# Mutating a minibinder against PTS fructose transporter subunit IIA

The target was PTS fructose transporter subunit IIA from a Gammaproteobacteria bacterium.

Target sequence: MDIGTILTSQCTRAALAAPSRKRALQAASELLASNQLDGSTPISARLLFDELMSRERLGSTGLGDGVAIPHCRMPCKEIQAAFLHLAQGVDFDAIDGQSVDLLFVLVVPTDDNTAHLEILANLARVFSNPDNRATLRGAKSDAQLFEVMAGLCSSEAT

Starting binder: NNSEEEIEELIQEAKELYEERRKIMRIIKRAKKKLKENGGDDEEIKDIIRFLERIAGNYGTQIEIILLLIQ

Predicted starting complex, target first:
Amino acid sequence: MDIGTILTSQCTRAALAAPSRKRALQAASELLASNQLDGSTPISARLLFDELMSRERLGSTGLGDGVAIPHCRMPCKEIQAAFLHLAQGVDFDAIDGQSVDLLFVLVVPTDDNTAHLEILANLARVFSNPDNRATLRGAKSDAQLFEVMAGLCSSEAT
Amino acid sequence: NNSEEEIEELIQEAKELYEERRKIMRIIKRAKKKLKENGGDDEEIKDIIRFLERIAGNYGTQIEIILLLIQ
Repeated sequence: MDIGTILTSQCTRAALAAPSRKRALQAASELLASNQLDGSTPISARLLFDELMSRERLGSTGLGDGVAIPHCRMPCKEIQAAFLHLAQGVDFDAIDGQSVDLLFVLVVPTDDNTAHLEILANLARVFSNPDNRATLRGAKSDAQLFEVMAGLCSSEAT
Repeated sequence: NNSEEEIEELIQEAKELYEERRKIMRIIKRAKKKLKENGGDDEEIKDIIRFLERIAGNYGTQIEIILLLIQ
């Protein structure tokens, strides 16, 4: 599974104003609900937000270095993603105590066995590199942020 | 003060998180094997392993909290 097949520019936001973790997850949920593929079961923004928050309350998805990868399962057709660079870092209760400004939200079909794990491994590779994080933080537009992210995931996948 | 229905949902979530964590741990195991084959001196692979271990740790914390809620 390739990040470029699950992330779109419509679900990518550079320098997004969100004052809290809750608002950031709400924004991601609204982006994902608004950009559903035709012919699929619509994902309710409210239900997605509730599921993401429920999983987050079980334990933070903040991984440190300003990165979080919130994810949950939904009754959807394909794996879907939203990627947010927040204008101001927000508290995610991350293990290193740092605010989070890079959010990759992943929505996984209820019946997915393995494809999302390859995506998580690829995200780990991309975000573990501090030069990649700096490049993503330097993007000046939604389109630039999307292109940088898609490029980083594609060029380093092997 | 959870209903029986809520407890069953929590149990199902814990089972799913356990399986997800187990699968991530296998990926970590493969990455550690590759690091050893490369002589143990690949900082890029080391950083990837640390990040994957943080992901697995998040699953572990979520499972632990569910178990406390069910008690």

All structures here were modelled, and every effect on binding is a prediction rather than a measurement.

## Glutamate 20 to leucine, leucine 69 to valine

Glu20, in the binder's first helix, formed a salt bridge with target Arg73 and a hydrogen bond with His116. Leu69, in its second helix, grazed target Leu58.

The variant scored below the starting design, which remained the running best. It had no reliable docked position, so neither mutation could be singled out.

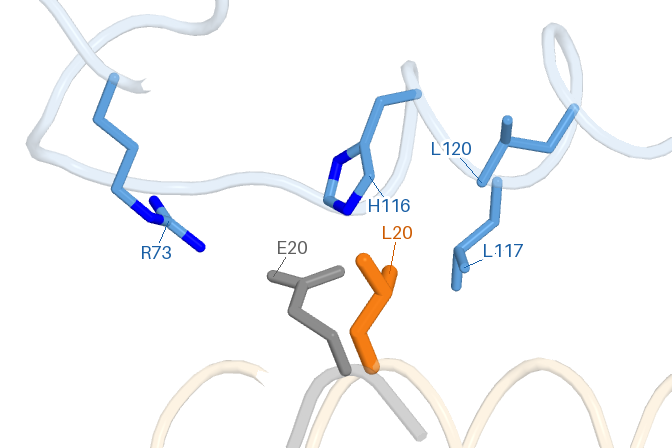
Glutamate 20 to leucine near target Arg73 and His116, with the old side chain gray, the new one orange and target residues blue. Throughout, dashed lines are the polar contacts of just the one model drawn; the text follows the consensus of the predictions, so the two can differ.

## Isoleucine 65 to threonine

Ile65, late in the binder's second helix, rested against target Leu58.

Computed binding went up sharply, making this the running best. Thr65 kept the contact and added a hydrogen bond to the Leu58 backbone. Threonine is branched like isoleucine but carries a hydroxyl, which probably suited this partly polar spot. The gain came despite binder Glu20 losing its hydrogen bond to target His116.

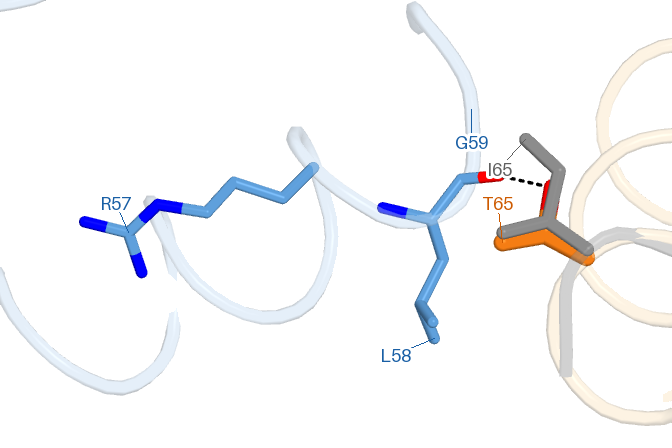
Isoleucine 65 to threonine beside target Arg57, Leu58 and Gly59.

## Glutamate 20 to isoleucine, asparagine 58 to glycine

Binder Glu20 paired with target Arg73. Asn58, midway along the second helix, hydrogen-bonded to the backbone of target Gly59 and Ser60.

The pair was predicted to be harmless but was not kept. Ile20 and Gly58 hardly reached the target. Binder Glu16 took up a salt bridge with Arg73, possibly compensating.

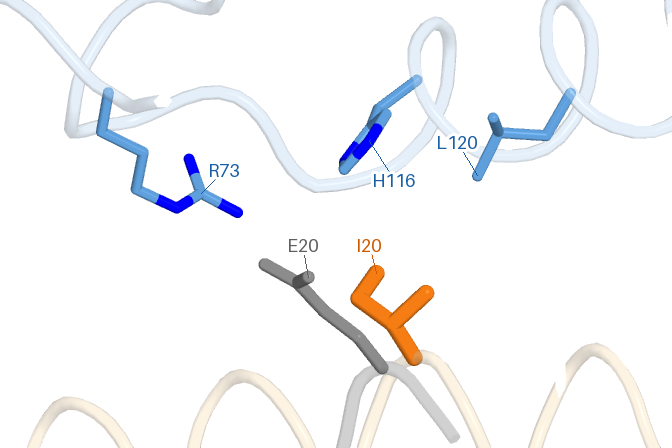
Glutamate 20 to isoleucine near target Arg73, His116 and Leu120.

## Arginine 54 to leucine, leucine 69 to tyrosine

Arg54, in the binder's second helix, lay against target Leu63 and Ile95, hydrogen-bonded to the Leu63 backbone and formed a salt bridge with Asp65. Binder Leu69 skimmed target Leu58.

The modelled interface deteriorated, and both mutations were dropped. Leu54 retained the nonpolar contacts but neither polar bond, the likelier cause, since Tyr69 remained peripheral.

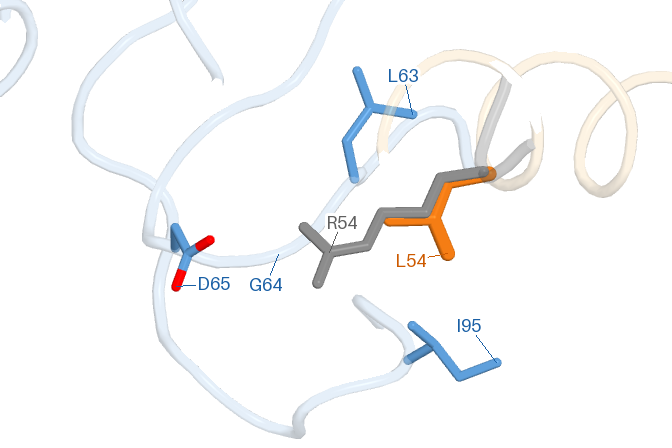
Arginine 54 to leucine beside target Leu63, Asp65 and Ile95.

## Leucine 69 to methionine

Leu69, near the binder's C-terminus, made only glancing contact with target Leu58.

Computed binding held about level, and leucine stayed. Met69 was just as marginal, suggesting that one flexible nonpolar side chain served as well as another here.

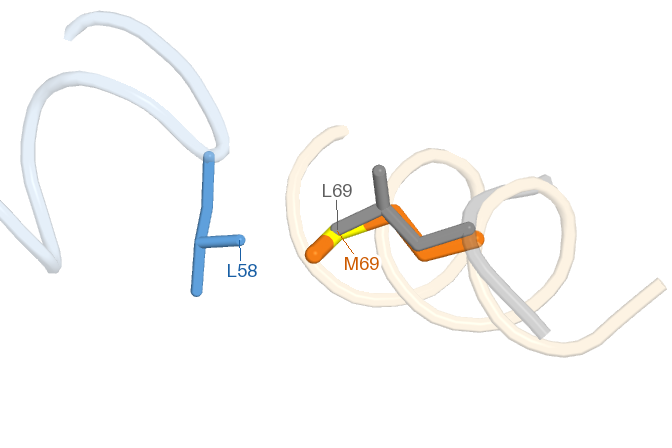
Leucine 69 to methionine near target Leu58.

## Glutamate 16 to aspartate, isoleucine 48 to asparagine

Glu16, in the binder's first helix, just reached target Arg73. Ile48, in the second, leaned on target Arg125.

These mutations were predicted to diminish binding and were discarded. The shorter Asp16 had no lasting contact, while Asn48 still met Arg125. A polar amide may have matched that arginine's hydrocarbon stem less well, though either mutation could have been responsible.

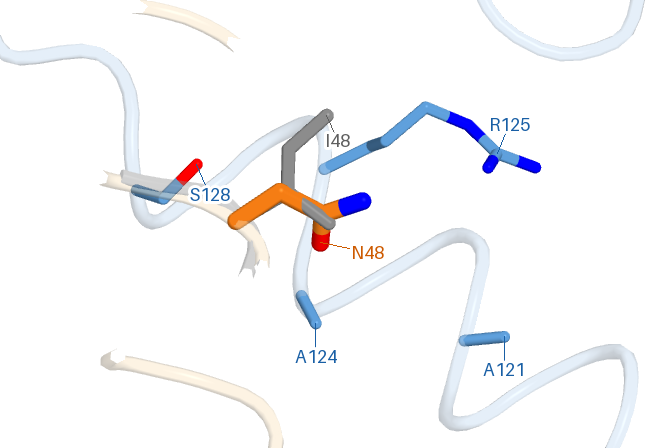
Isoleucine 48 to asparagine near target Ala121, Ala124 and Arg125.

## Lysine 23 to arginine, arginine 54 to phenylalanine

Lys23, in the binder's first helix, touched target Thr114 and Leu117 and hydrogen-bonded to the Asn113 backbone. Binder Arg54 engaged target Leu63, Asp65 and Ile95.

The variant scored far below the running best, with no dependable binding arrangement. Arg23 preserved the charge, whereas phenylalanine could supply neither of Arg54's polar bonds, making it the stronger suspect.

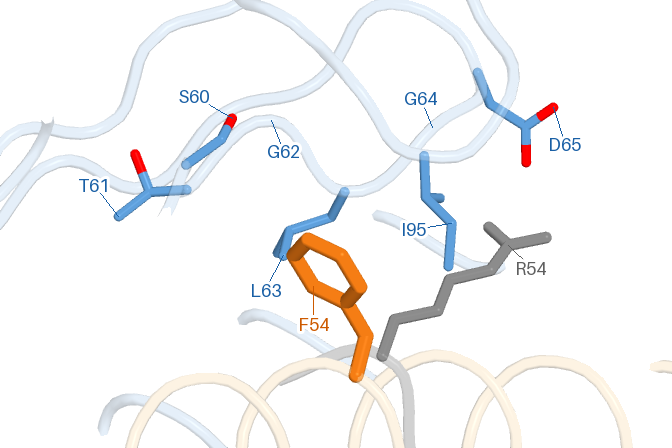
Arginine 54 to phenylalanine beside target Leu63, Asp65 and Ile95.

## Phenylalanine 51 to isoleucine, leucine 69 to threonine

Phe51, in the binder's second helix, sat among target Leu63, Val67, Ala124, Phe127 and Ser128. Binder Leu69 brushed target Leu58.

Computed binding went down steeply, and the running best stood. The complex was too uncertain to read contacts from. Short, branched isoleucine may have fitted the hydrophobic patch poorly, although Thr69 could have contributed.

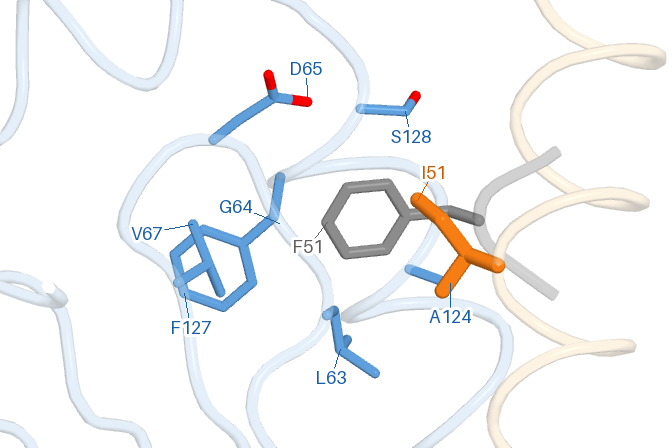
Phenylalanine 51 to isoleucine among target Leu63, Val67, Ala124 and Phe127.

## Isoleucine 27 to glutamate, arginine 54 to histidine

Ile27, in the binder's first helix, lightly touched target Leu117. Binder Arg54 bonded to target Asp65 and the Leu63 backbone.

The pair was predicted to be very harmful and was set aside. No trustworthy placement emerged. Histidine, shorter and usually neutral, was probably a poor partner for Asp65, and Glu27 may have brought charge too near a nonpolar surface.

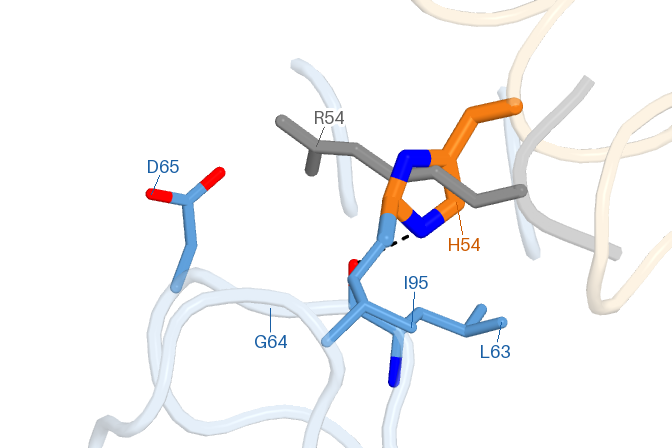
Arginine 54 to histidine beside target Leu63, Asp65 and Ile95.

## Phenylalanine 51 to lysine, tyrosine 59 to tryptophan

Binder Phe51 covered the patch around target Leu63 and Phe127. Tyr59, farther along the second helix, hydrogen-bonded to target His71.

This variant fell far below the running best and could not be docked convincingly. Burying lysine's charge would be costly, and tryptophan is bulkier than tyrosine and lacks its hydroxyl. Either might explain the drop.

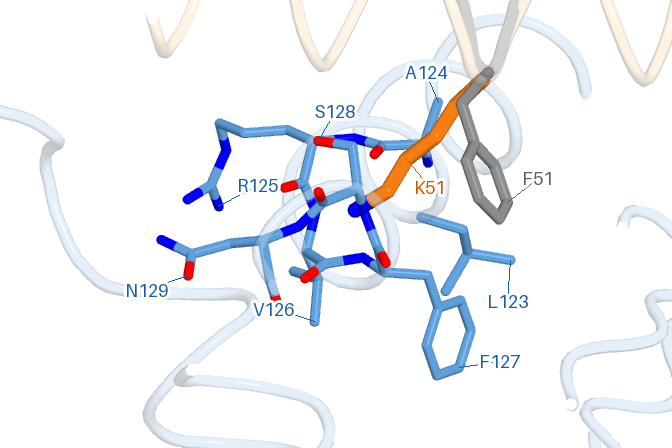
Phenylalanine 51 to lysine, overlaid on the earlier design's pose, near target Ala124, Phe127 and Ser128.

## Glutamate 13 to leucine, glutamine 62 to tryptophan

Glu13, in the binder's first helix, grazed target Arg55 and Leu58. Gln62, in the second, nestled against target Leu58 and Gly59 and hydrogen-bonded to Arg55 and the Gly59 backbone.

The modelled interface deteriorated badly, so neither mutation was kept. The binder's position became uncertain. A large ring plausibly could not replace glutamine's snug bonding, though its effect was not isolated.

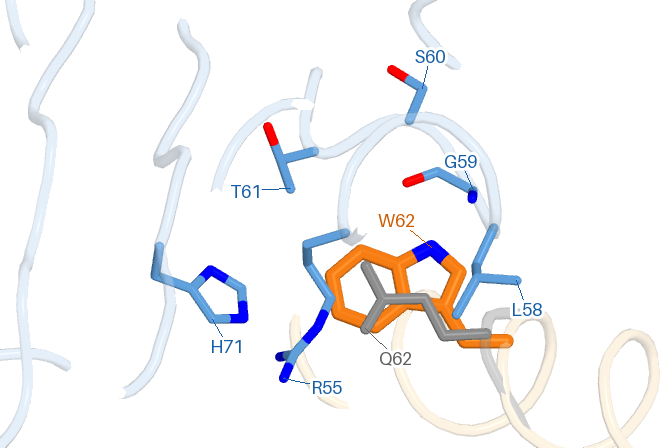
Glutamine 62 to tryptophan near target Arg55, Leu58 and Gly59.

## Glutamate 16 to tyrosine, lysine 23 to valine

Binder Glu16 scarcely met target Arg73. Binder Lys23 contacted target Thr114, Leu117 and the Asn113 backbone.

Together the mutations were predicted to boost binding, giving a new running best. Tyr16 lay against Arg73 and hydrogen-bonded to the target's Thr110 backbone. Val23 gave up the Asn113 bond but kept the other contacts, and binder Glu20 regained its bond to target His116. Aromatic rings pair well with arginine and valine suits a leucine neighbour, so both may have helped.

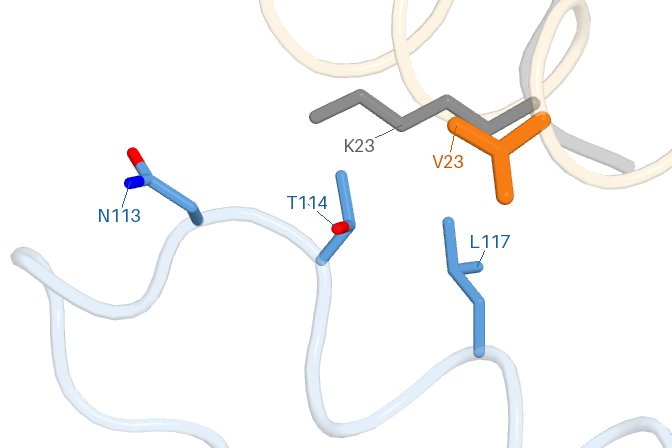
Lysine 23 to valine beside target Asn113, Thr114 and Leu117.

## Glutamate 20 to aspartate

Binder Glu20 now bonded to target Arg73 and His116 and touched Leu117.

Computed binding was essentially unchanged, and glutamate was retained. Asp20 kept the salt bridge, the hydrogen bond and the Leu117 contact, so the shorter acid apparently reached far enough.

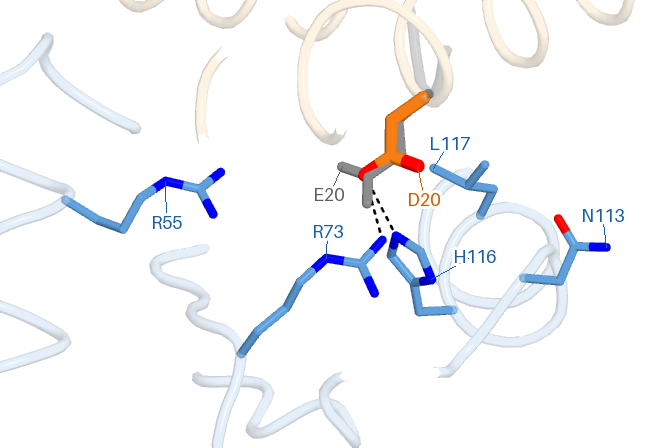
Glutamate 20 to aspartate near target Arg73, His116 and Leu117.

## Leucine 17 to phenylalanine, phenylalanine 51 to methionine

Leu17, in the binder's first helix, only brushed target Arg55. Binder Phe51 contacted target Leu63, Val67, Ala124, Phe127 and Ser128.

The modelled interface improved, and this variant became the running best. Phe17 settled against target Arg55 and Leu58, while Met51 held all of its predecessor's partners except Val67. Binder Asn58 gained a hydrogen bond to the target's Gly62 backbone. The larger ring probably added useful surface while flexible methionine adapted to the patch, but their shares could not be separated.

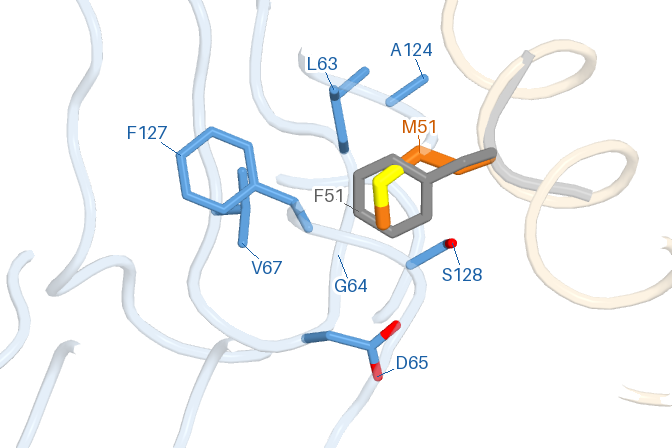
Phenylalanine 51 to methionine among target Leu63, Ala124, Phe127 and Ser128.

## Asparagine 38 to alanine, aspartate 47 to asparagine

Asn38, late in the binder's first helix, had no persistent target contact. Asp47, in the second, rested on target Ser128.

The variant scored level with the running best and was not adopted. Ala38 stayed clear of the target and Asn47 still touched Ser128, suggesting that this contact needed no charge.

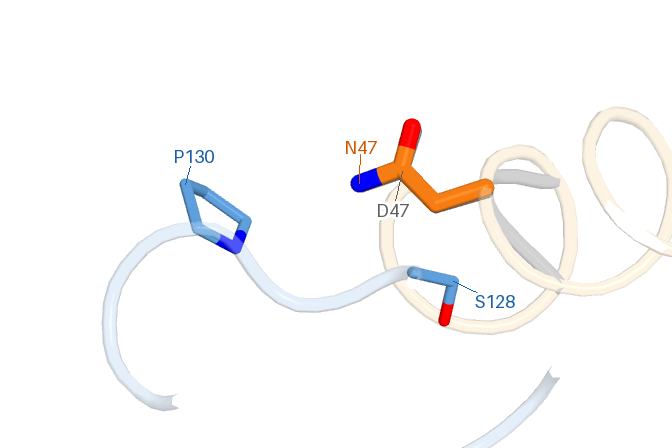
Aspartate 47 to asparagine near target Ser128 and Pro130.

## Glutamate 13 to leucine, arginine 54 to leucine

Binder Glu13 sat near the like-charged target Glu51. Binder Arg54 still engaged target Leu63, Asp65 and Ile95.

Computed binding went down, leaving the running best in place. Leu13 removed the charge clash but only skimmed target Leu58, and Leu54 kept just the nonpolar contact with Leu63. Losing arginine's polar bonds probably outweighed any relief.

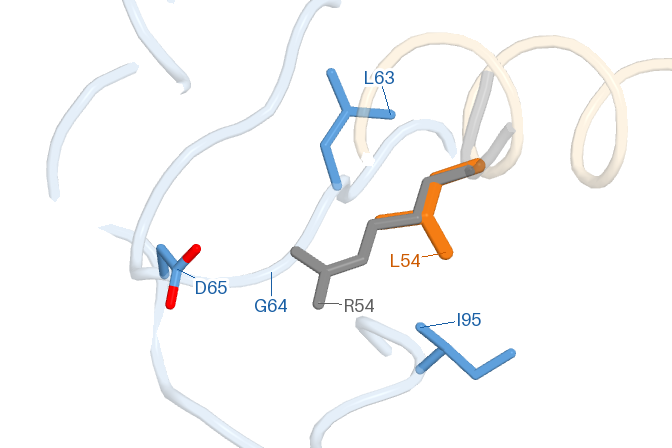
Arginine 54 to leucine beside target Leu63, Asp65 and Ile95.

## The best design and what the target wants

The overall best carried Tyr16, Phe17, Val23, Met51 and Thr65. It scored far above the start, with a confidently modelled interface.

Final binder: NNSEEEIEELIQEAKYFYEERRVIMRIIKRAKKKLKENGGDDEEIKDIIRMLERIAGNYGTQIETILLLIQ

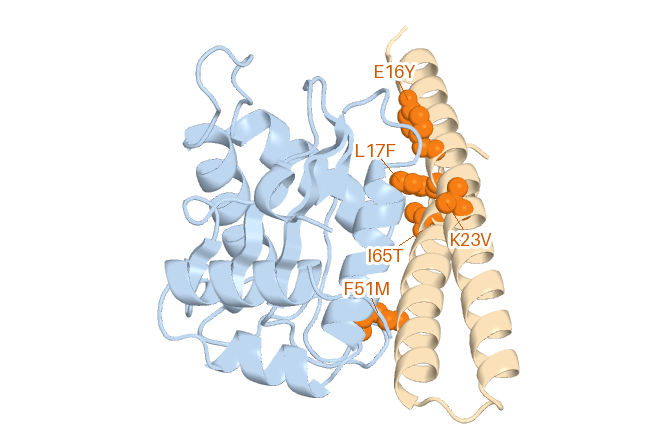
The whole final complex, with the target pale blue, the binder pale orange and side chains that differ from the start as orange spheres.

The predictions favor a second helix that combines hydrophobic contact with polar bonds to the target's loop around Leu63. Binder position 51 suited methionine or phenylalanine, with Leu52 and Ile55 covering target Ala124 and Leu63. Binder Arg54 paired with target Asp65, and every variant replacing it scored lower, although each carried another mutation. Binder Asn58, Gln62 and Thr65 bonded to the target's backbone, and Tyr59 to its His71. Thr65 was the only gain traced to a single mutation.

On the binder's first helix, the predictions favor aromatic residues at 16 and 17 against target Arg73 and Arg55, and nonpolar ones at 23 and 24 against target Leu117. Either acid served at binder position 20, and even isoleucine was tolerated in a variant where Glu16 took over the salt bridge. Conservative mutations at 38, 47 and 69 made little predicted difference.

The predictions argue against replacing binder Arg54, and against isoleucine or lysine at 51, glutamate at 27, asparagine at 48 and tryptophan at 59 or 62. These cautions all rest on paired mutations, so each remains an inference.